The target is a DUF1508 domain-containing protein from Paraburkholderia.

Target sequence: MNANDKGDVHAFVQTAERIGGWVWVITLVDFTAREVRRSLVSDETYSTQRAAKDAGDARLQALAHDQ

Starting antibody Fv, with heavy (HC) and light (LC) chains each numbered sequentially: VH: QVKLVESGGGVVQPGRSLRLSCEASGFTVSDKIIHWVRQAPGKGLEWVAVIIGAKSPTYYADSVKGRFTISRDNSKNTVFMQMDSLRAEDTAVYYCHRLKISGNQASDYWGQGTLVTVSS VL: DIQMTQSPSTLSASVGDRVTITCRASQSVVFFLAWYQQKAGKAPKLLIYKADDLASGVPSRFSGSGSETDFTLTISSLQPDDVATYYCQQSFDYPSTFGQGTKVEIK

This is the structural model for those sequences.
Amino acid sequence: MNANDKGDVHAFVQTAERIGGWVWVITLVDFTAREVRRSLVSDETYSTQRAAKDAGDARLQALAHDQ
Amino acid sequence: QVKLVESGGGVVQPGRSLRLSCEASGFTVSDKIIHWVRQAPGKGLEWVAVIIGAKSPTYYADSVKGRFTISRDNSKNTVFMQMDSLRAEDTAVYYCHRLKISGNQASDYWGQGTLVTVSS
Amino acid sequence: DIQMTQSPSTLSASVGDRVTITCRASQSVVFFLAWYQQKAGKAPKLLIYKADDLASGVPSRFSGSGSETDFTLTISSLQPDDVATYYCQQSFDYPSTFGQGTKVEIK
């Protein structure tokens, strides 16, 4: 757990088109283990890809704890 | 000095509304993450709502969705929580909270709490 | 939603004892797990963030461990000042959720 501040985990924001609009997807990848740890998908849908990306970026910032 | 001060609590009947305020000093709220956390008398902590990012995305606990609205007024450096259709189970001390994690350091800031009592 | 289950609900120990409190998540929260201490009549105080990082000003007798679903808060040598209720909280997914709390008492 503790090596290099919780391993080498990085988070990425993607968007995907679903029924009802766009969603954001945040994927956490562990580069030491070379695997996806988890992903998050927005409960809300957005009318444009840009709106979804902006919402996903804000959510990633909250997860990264920079305030 | 970072400080958070809640206000707006009181005694109200079920079905009524209250607006809580969380006034910040020592930092600007405009793009910060601010949470509301409540605690019913003699009970544990319950996360209620958050406002994140400059465009103000918001998220809520299931128990308050559709009834509570968190918002921000940057000119007053204040976060609000509008509480509508109040129920007896909303009786609690309400805290606003900021957790600042930067690198390998973390500081958390809580207000003193404001009591909301919903009673017939 | 992710449920957080703490155990035990109440813990009584002697000064100097090693104390452990556990927290289990219903789904993985990776390492986005914090521990809070709350003394009677006061707001909570952060002890541990990101599962095992000590918050500023917290005594080194406090430590955290675990990842994914199983987490532990340890007090290496219980002191009278540590009488409080302790909560874990996941901040991986909204709604963020707390455990139900563990009250620590001195015999």
């Amino acid at each position: 757990m503790n090596a290099n501040d919780k391993g080498d985990v990085h988070a990425f924001v993607q968007t995907a088109e679903r029924i009802g609009g766009w969603v954001w997807v945040i994927t956490l990848v562990d580069f030491t283990a070379r695997e996806v740890r988890r992903s998050l998908v927005s409960d809300e849908t957005y009318s444009t890809q840009r709106a979804a990306k902006d919402a996903g970026d804000a959510r990633l910032q909250a997860l990264a704890h920079d305030q | 000095q970072v400080k958070l001060v809640e206000s707006g609590g009181g005694v109200v009947q079920p079905g009524r509304s209250l607006r809580l305020s969380c006034e910040a000093s020592g930092f600007t709220v405009s793009d910060k993450i601010i949470h509301w956390v409540r605690q019913a008398p003699g009970k544990g902590l319950e996360w209620v709502a958050v406002i994140i990012g400059a465009k103000s995305p918001t998220y809520y606990a299931d128990s308050v969705k559709g009834r509570f609205t968190i918002s921000r007024d940057n000119s007053k450096n204040t976060v609000f929580m509008q509480m509508d259709s109040l129920r007896a189970e909303d009786t609690a001390v309400y805290y606003c909270h900021r957790l600042k994690i930067s690198g390998n350091q973390a500081s958390d800031y809580w207000g003193q709490g404001t009591l909301v009592t919903v009673s017939s | 939603d992710i449920q957080m289950t703490q155990s035990p609900s109440t813990l009584s120990a002697s000064v100097g004892d090693r104390v452990t409190i556990t927290c289990r998540a219903s789904q993985s929260v990776v390492f986005f797990l914090a521990w809070y201490q709350q003394k009677a009549g006061k707001a909570p105080k952060l002890l541990i963030y990101k599962a095992d990082d000590l918050a500023s000003g917290v005594p080194s007798r406090f430590s955290g461990s675990g990842s994914e679903t199983d987490f532990t808060l340890t007090i290496s040598s219980l002191q009278p000042d540590d009488v409080a209720t302790y909560y874990c909280q996941q901040s991986f997914d909204y709604p963020s959720t707390f455990g139900q709390g563990t009250k620590v008492e001195i015999k």

Binding was never measured; every structure and outcome here is a computed prediction.

Problem 1. The first step changes LC Phe31 to Glu, Lys50 to Ser and Asp93 to Leu. Phe31 rests against target Lys6 and Val9, Lys50 hydrogen-bonds to target Lys6, and Asp93 touches target Leu40. Is binding predicted to improve over the reference, the best design so far?

Solution. No, predicted binding is much worse, and the model cannot place the variant reliably. Removing an aromatic ring and shortening Lys50 may weaken the hold around target Lys6. The starting design remains the reference.

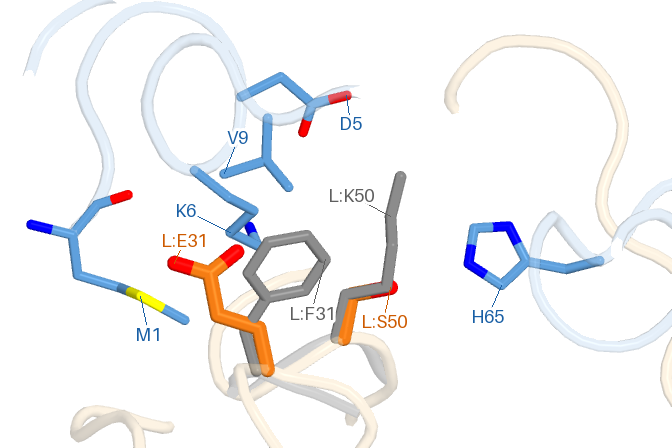
LC Lys50 to Ser and Phe31 to Glu, overlaid on the reference pose near target Lys6 and Val9, with old side chains gray, new ones orange and target residues blue. Each close-up shows one of several predicted models, with close polar atoms joined by dashes; only those that persist from model to model count as bonds in the text.

Problem 2. This step changes HC Leu99 to Ile, HC Ser102 to Val and LC Phe32 to Pro. Leu99 grazes target Gln67, Ser102 has no steady partner, and Phe32 lies against target Leu28 and Leu63. Does predicted binding improve or worsen?

Solution. It worsens sharply, and the mutations are dropped. Ile99 and Val102 offer little contact, while Pro32 touches target Leu63 and His65. LC Val30 loses target Arg38 and LC Phe31 loses target Lys6, suggesting that proline distorts CDR-L1.

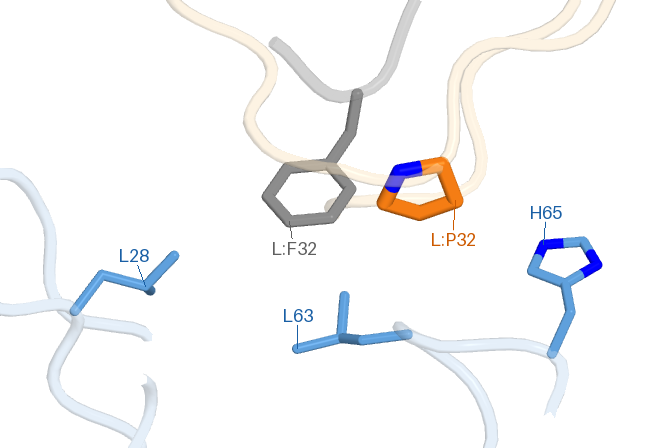
LC Phe32 to Pro, with target Leu28, Leu63 and His65.

Problem 3. HC Tyr59, which leans on target Arg59 from CDR-H2, goes to Arg, and HC Leu99, skimming target Gln67, goes to Glu. True or false: the variant is predicted to bind less tightly than the reference.

Solution. True, by a wide margin, with no trustworthy pose. An aromatic ring suits an arginine partner, whereas another positive charge may repel it. The reference stays.

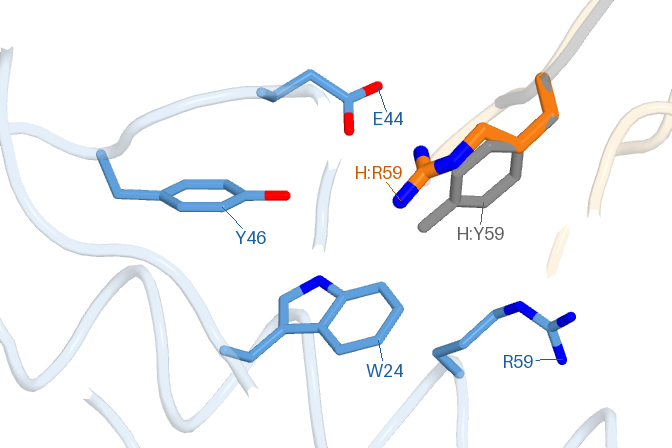
HC Tyr59 to Arg, overlaid on the reference pose near target Trp24, Glu44 and Arg59.

Problem 4. The mutations are HC Lys32 to Ile, HC Tyr59 to Gly and LC Asp93 to Tyr. Lys32 has no stable contact, Tyr59 meets target Arg59, and Asp93 meets target Leu40. Are they expected to help or harm binding?

Solution. They harm predicted binding badly, leave the pose uncertain and are discarded. Glycine leaves no side chain against target Arg59, and Tyr93 may crowd its surroundings.

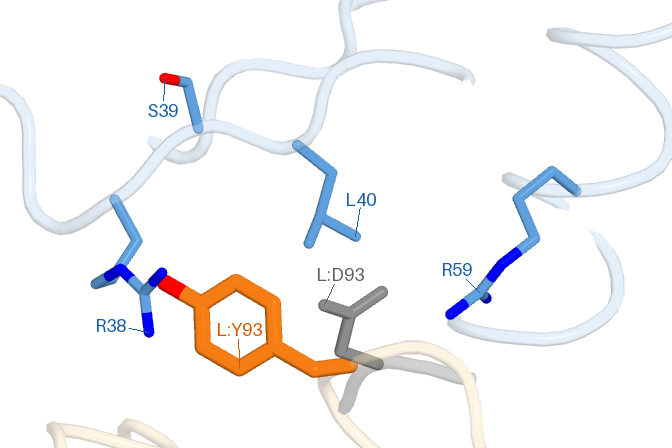
LC Asp93 to Tyr, overlaid on the reference pose near target Arg38, Leu40 and Arg59.

Problem 5. This step changes HC Tyr59 to Met, LC Val30 to Tyr and LC Phe92 to Leu. Tyr59 contacts target Arg59. Val30 and Phe92 both cover target Leu28 and Arg38, and Phe92 also reaches Leu40 and Arg59. Does modelled binding go up?

Solution. No, it falls steeply, without a dependable pose. Leucine may cover the target's strands less fully than phenylalanine, while tyrosine may be too large at LC 30. The reference holds.

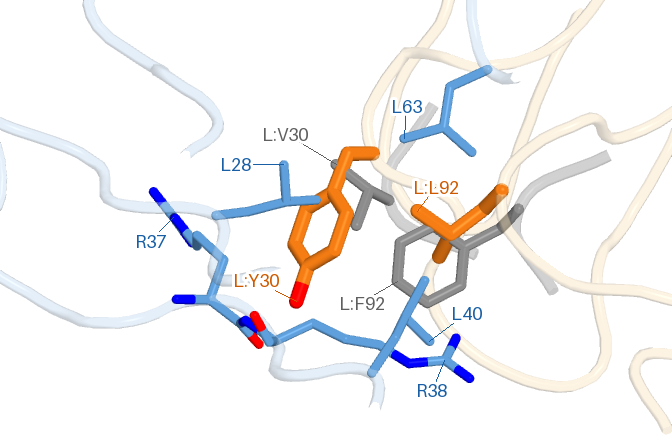
LC Phe92 to Leu and Val30 to Tyr, with target Leu28, Arg38 and Leu40.

Problem 6. The mutations are HC Ile33 to Tyr, HC Tyr59 to Trp, LC Ser28 to Tyr and LC Asp93 to Thr. The old residues touch target Ala62, Arg59, Arg38 and Leu40, respectively. Is predicted binding better or worse?

Solution. It is far worse, and no convincing pose emerges. The bulkier rings may not fit, though no single culprit can be identified. Nothing is kept.

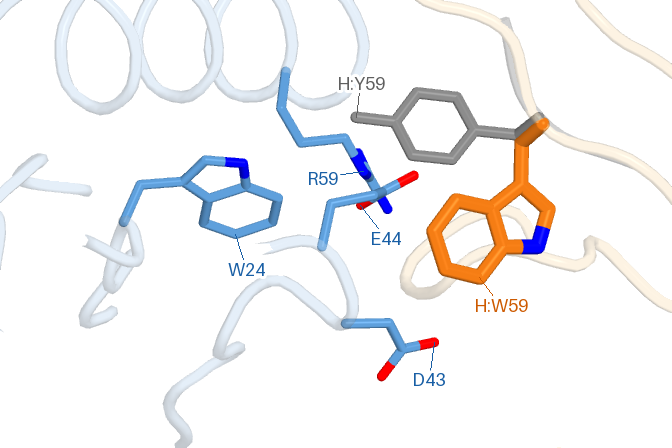
HC Tyr59 to Trp, overlaid on the reference pose near target Trp24 and Arg59.

Problem 7. HC Lys100, without a steady contact, goes to Val. LC Ser28, which has a backbone hydrogen bond with target Arg38, goes to Asp. True or false: predicted binding weakens.

Solution. False; it strengthens, and this variant becomes the reference. Asp28 keeps the hydrogen bond and adds a salt bridge to target Arg37, while Val100 settles against target Asp66. An acid plausibly suits these adjacent strand arginines, but either mutation could supply the gain.

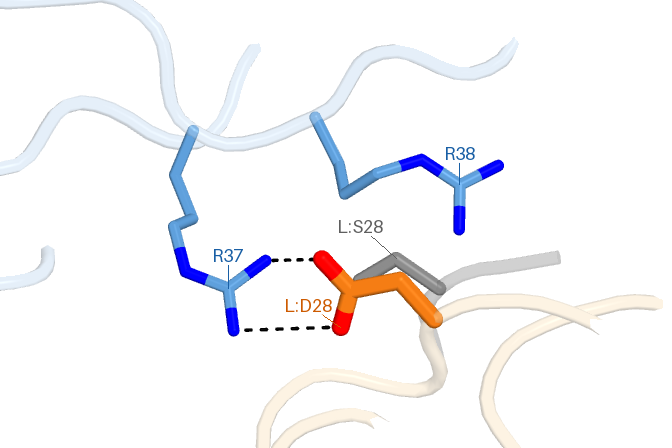
LC Ser28 to Asp, with target Arg37 and Arg38.

Problem 8. This step changes HC Ile52 to Trp, HC Leu99 to Asn, HC Ile101 to Gln and LC Lys50 to His. Ile52 sits on target Ala58 and Ala62, Leu99 and Ile101 on target His65, and Lys50 on target Lys6. Does this help or harm predicted binding?

Solution. It does great harm, so the reference stands. Trp52 reaches target Arg59, and Asn99 and His50 make hydrogen bonds. However, Gln101 only brushes target His65, HC Tyr59 loses target Arg59, and LC Glu68 loses its salt bridge to target Arg37. The new bonds apparently cannot compensate.

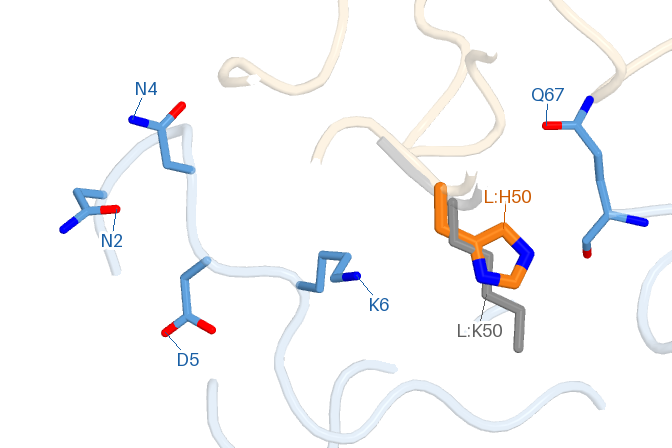
LC Lys50 to His, with target Lys6 and Gln67.

Problem 9. The mutations are HC Ile52 to Leu, HC Ile101 to Arg, LC Tyr94 to Ile and LC Ser96 to Asn. Ile52 touches target Ala58 and Ala62, Ile101 target His65 and Asp66, Tyr94 target Arg59, and Ser96 nothing consistently. Is tighter binding predicted?

Solution. No, much weaker binding is, and the mutations are set aside. Leu52 and Ile94 retain their partners, and Asn96 finds none. Arg101 loses the packing on target His65 and the backbone bond to Asp66, probably loosening the grip on the target's tail. HC Tyr59 again loses target Arg59.

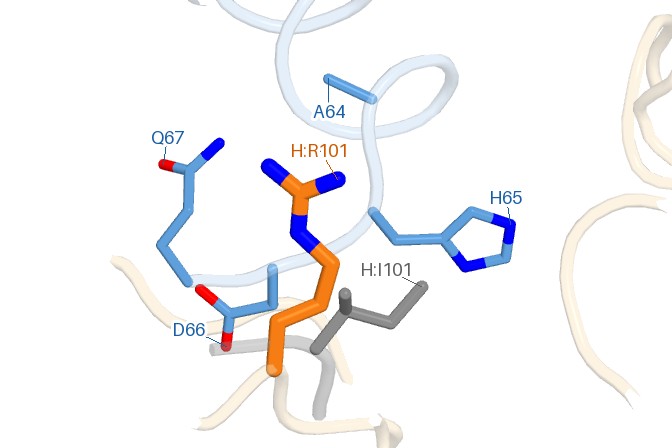
HC Ile101 to Arg, with target Ala64, His65, Asp66 and Gln67.

Problem 10. This step changes HC Arg98 to Lys, HC Leu99 to Ile and LC Val29 to Arg. Arg98 forms a salt bridge with target Asp66, Leu99 rests on target His65, and Val29 grazes target Arg38. Does modelled binding rise or fall?

Solution. It falls a long way, and the pose is unresolved. Arg29 puts positive charge near the target's arginines, and lysine may not reproduce the geometry of Arg98. The reference is unchanged.

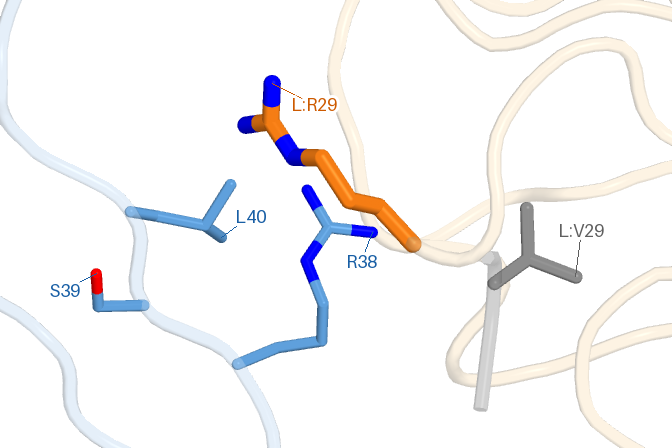
LC Val29 to Arg, overlaid on the reference pose near target Arg38, Ser39 and Leu40.

Problem 11. The HC mutations are Asp31 to Tyr, Tyr59 to Arg, Leu99 to Phe and Ile101 to Tyr. Asp31 skims target Gln61, Tyr59 contacts target Arg59, and the other two contact target His65. True or false: the variant is expected to bind less tightly.

Solution. True, far less tightly in the model, so it is dropped. Phe99 keeps target His65, but Tyr101 leaves it for Ala3, and Tyr31 has no steady partner. HC Arg59 merely grazes target Glu44. Losing both the Tyr59 and Ile101 contacts is a likely cause.

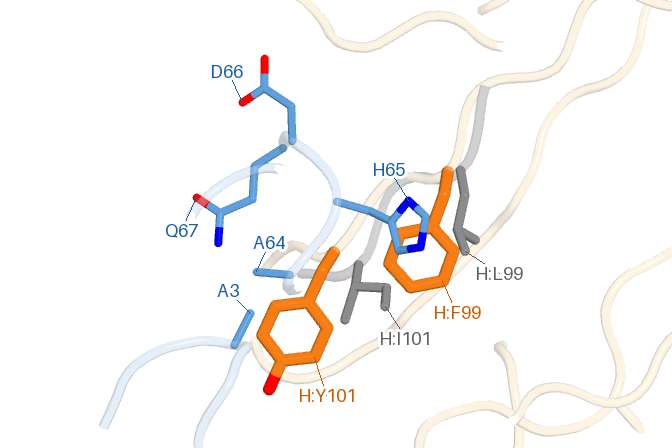
HC Ile101 to Tyr and Leu99 to Phe, with target Ala3, His65 and Asp66.

Problem 12. This step changes HC Asp31 to Lys, HC Ile33 to Val, HC Pro57 to Val and LC Phe32 to Tyr. On the target, Asp31 grazes Gln61; Ile33 touches Gln61, Ala62, His65 and Asp66; Pro57 touches Ala58; and Phe32 touches Leu28 and Leu63. Does predicted binding benefit or suffer?

Solution. It benefits, and this is the new reference. Lys31 gains a backbone hydrogen bond with target Gln61. Val33 gives up target His65, Val57 keeps Ala58, and Tyr32 keeps only Leu63. LC Tyr94 now reaches target Ala62, so the binder may sit better on the helix, though the credit cannot be divided.

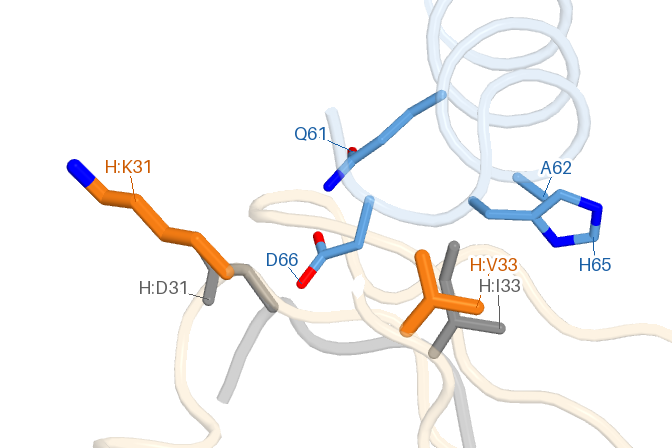
HC Ile33 to Val and Asp31 to Lys, with target Gln61, Ala62, His65 and Asp66.

Problem 13. The mutations are HC Val33 to Phe, HC Tyr59 to Thr, LC Phe92 to Asn and LC Tyr94 to Asp. Val33 touches target Gln61, Ala62 and Asp66, while the aromatic residues all contact target Arg59. Does predicted binding improve?

Solution. No, it drops heavily, with no reliable placement. Stripping the rings from around target Arg59 probably costs more than an added acid repays, and Phe33 may crowd the helix. The reference remains.

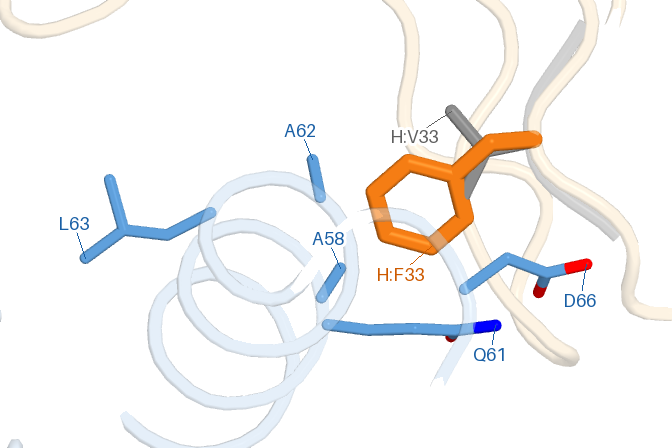
HC Val33 to Phe, overlaid on the reference pose near target Gln61, Ala62 and Asp66.

Problem 14. The HC mutations are Val33 to Ile, Gly53 to Asn, Leu99 to Phe and Ile101 to Ser. Val33 contacts target Gln61, Ala62 and Asp66, Gly53 brushes Gln61, and Leu99 and Ile101 lie against His65. Is modelled binding stronger or weaker?

Solution. It is weaker, and the variant is not kept. Phe99 holds target His65 and Asn53 skims the helix, but Ser101 scarcely reaches His65. Ile33 lacks the contact with target Asp66, and the HC Arg98 salt bridge disappears. The target's tail seems less securely held.

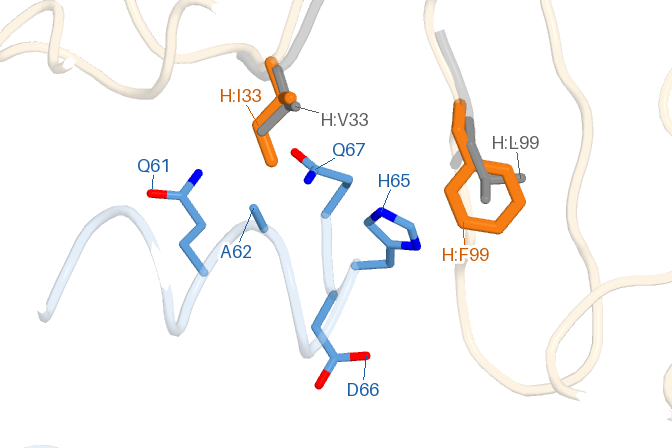
HC Val33 to Ile and Leu99 to Phe, with target Gln61, Ala62, His65 and Asp66.

Problem 15. This step changes HC Asn104 to Arg, LC Ala55 to Gln and LC Tyr94 to Phe. Only Tyr94 steadily contacts the target, at Arg59 and Ala62. True or false: predicted binding becomes less tight.

Solution. False; it becomes tighter, and the variant takes over as the reference. Phe94 keeps both partners, suggesting the hydroxyl is dispensable, while Arg104 and Gln55 stay out of contact. LC Ser91 gains a hydrogen bond to target His65, but packing is lost elsewhere, so the contacts do not clearly explain the gain.

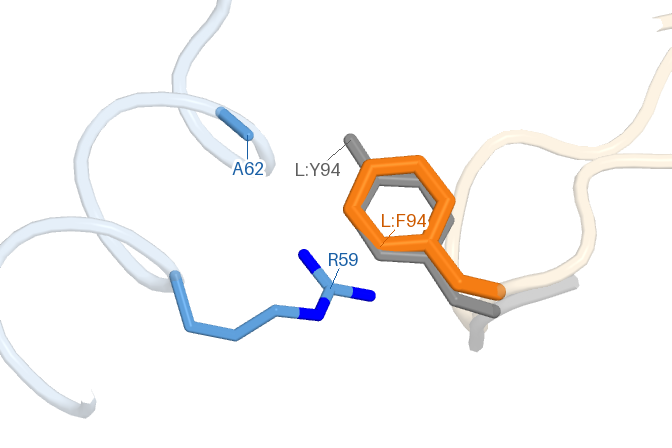
LC Tyr94 to Phe, with target Arg59 and Ala62.

Problem 16. The mutations are HC Ile101 to Thr, LC Val30 to Asp and LC Phe94 to Leu. On the target, Ile101 holds His65; Val30 covers Leu28, Arg37 and Arg38; and Phe94 meets Arg59 and Ala62. Are they expected to help or harm?

Solution. They harm predicted binding severely and are dropped. Thr101 keeps target His65 and adds hydrogen bonds to Ala64 and Gln67. Asp30 takes over the target Arg37 salt bridge from LC Asp28 but loses Leu28 and Arg38. Leu94 loses target Ala62, and HC Tyr59 loses Arg59. Lost packing probably outweighs the polar gains.

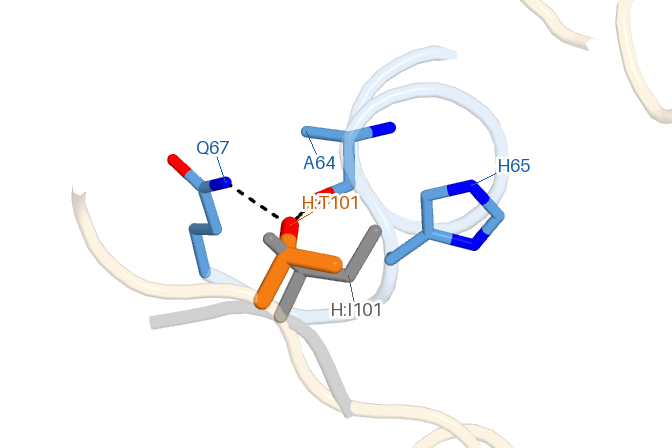
HC Ile101 to Thr, with target Ala64, His65 and Gln67.

The best design overall comes from step 15 and carries the mutations of steps 7, 12 and 15. It has a confidently modelled interface and is predicted to bind far better than the start.

Final sequence: VH: QVKLVESGGGVVQPGRSLRLSCEASGFTVSKKVIHWVRQAPGKGLEWVAVIIGAKSVTYYADSVKGRFTISRDNSKNTVFMQMDSLRAEDTAVYYCHRLVISGRQASDYWGQGTLVTVSS VL: DIQMTQSPSTLSASVGDRVTITCRASQDVVFYLAWYQQKAGKAPKLLIYKADDLQSGVPSRFSGSGSETDFTLTISSLQPDDVATYYCQQSFDFPSTFGQGTKVEIK

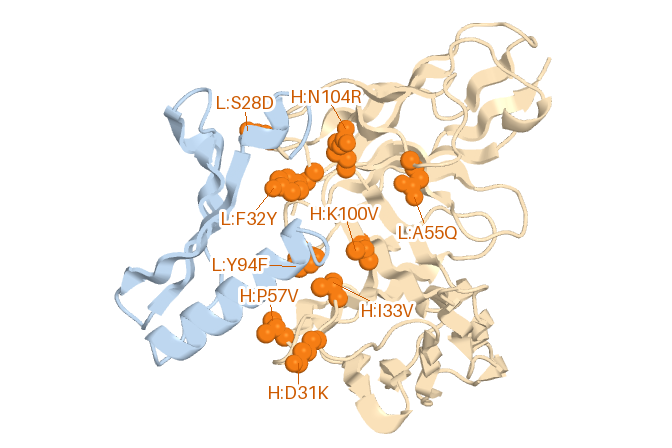
The whole final complex, with the target pale blue, the binder pale orange and side chains that differ from the start as orange spheres.

Because mutations always came in groups, preferences at single positions are inferences. On the target's helix, the predictions favor aromatic rings around Arg59, from HC Tyr59 and LC Phe92 and Phe94. They favor modest aliphatic side chains at HC 33, 52 and 57 over target Ala58 to Ala62, and a ring at LC 32 against Leu63. The target's tail is best served by HC Leu99 and Ile101 on His65 and by HC Arg98 paired with Asp66.

On the strands, the predictions favor acids at LC 28 and 68 beside target Arg37 and Arg38, with nonpolar LC Val30 and Phe92 covering Leu28, Arg38 and Leu40. Target Lys6 is met by LC Phe31, Lys50, Asp52 and Asp53. The predictions argue against replacing HC Tyr59 or Ile101, putting large rings at HC 33 or proline at LC 32, adding positive charge beside the target's arginines, and trading established packing for extra polar bonds.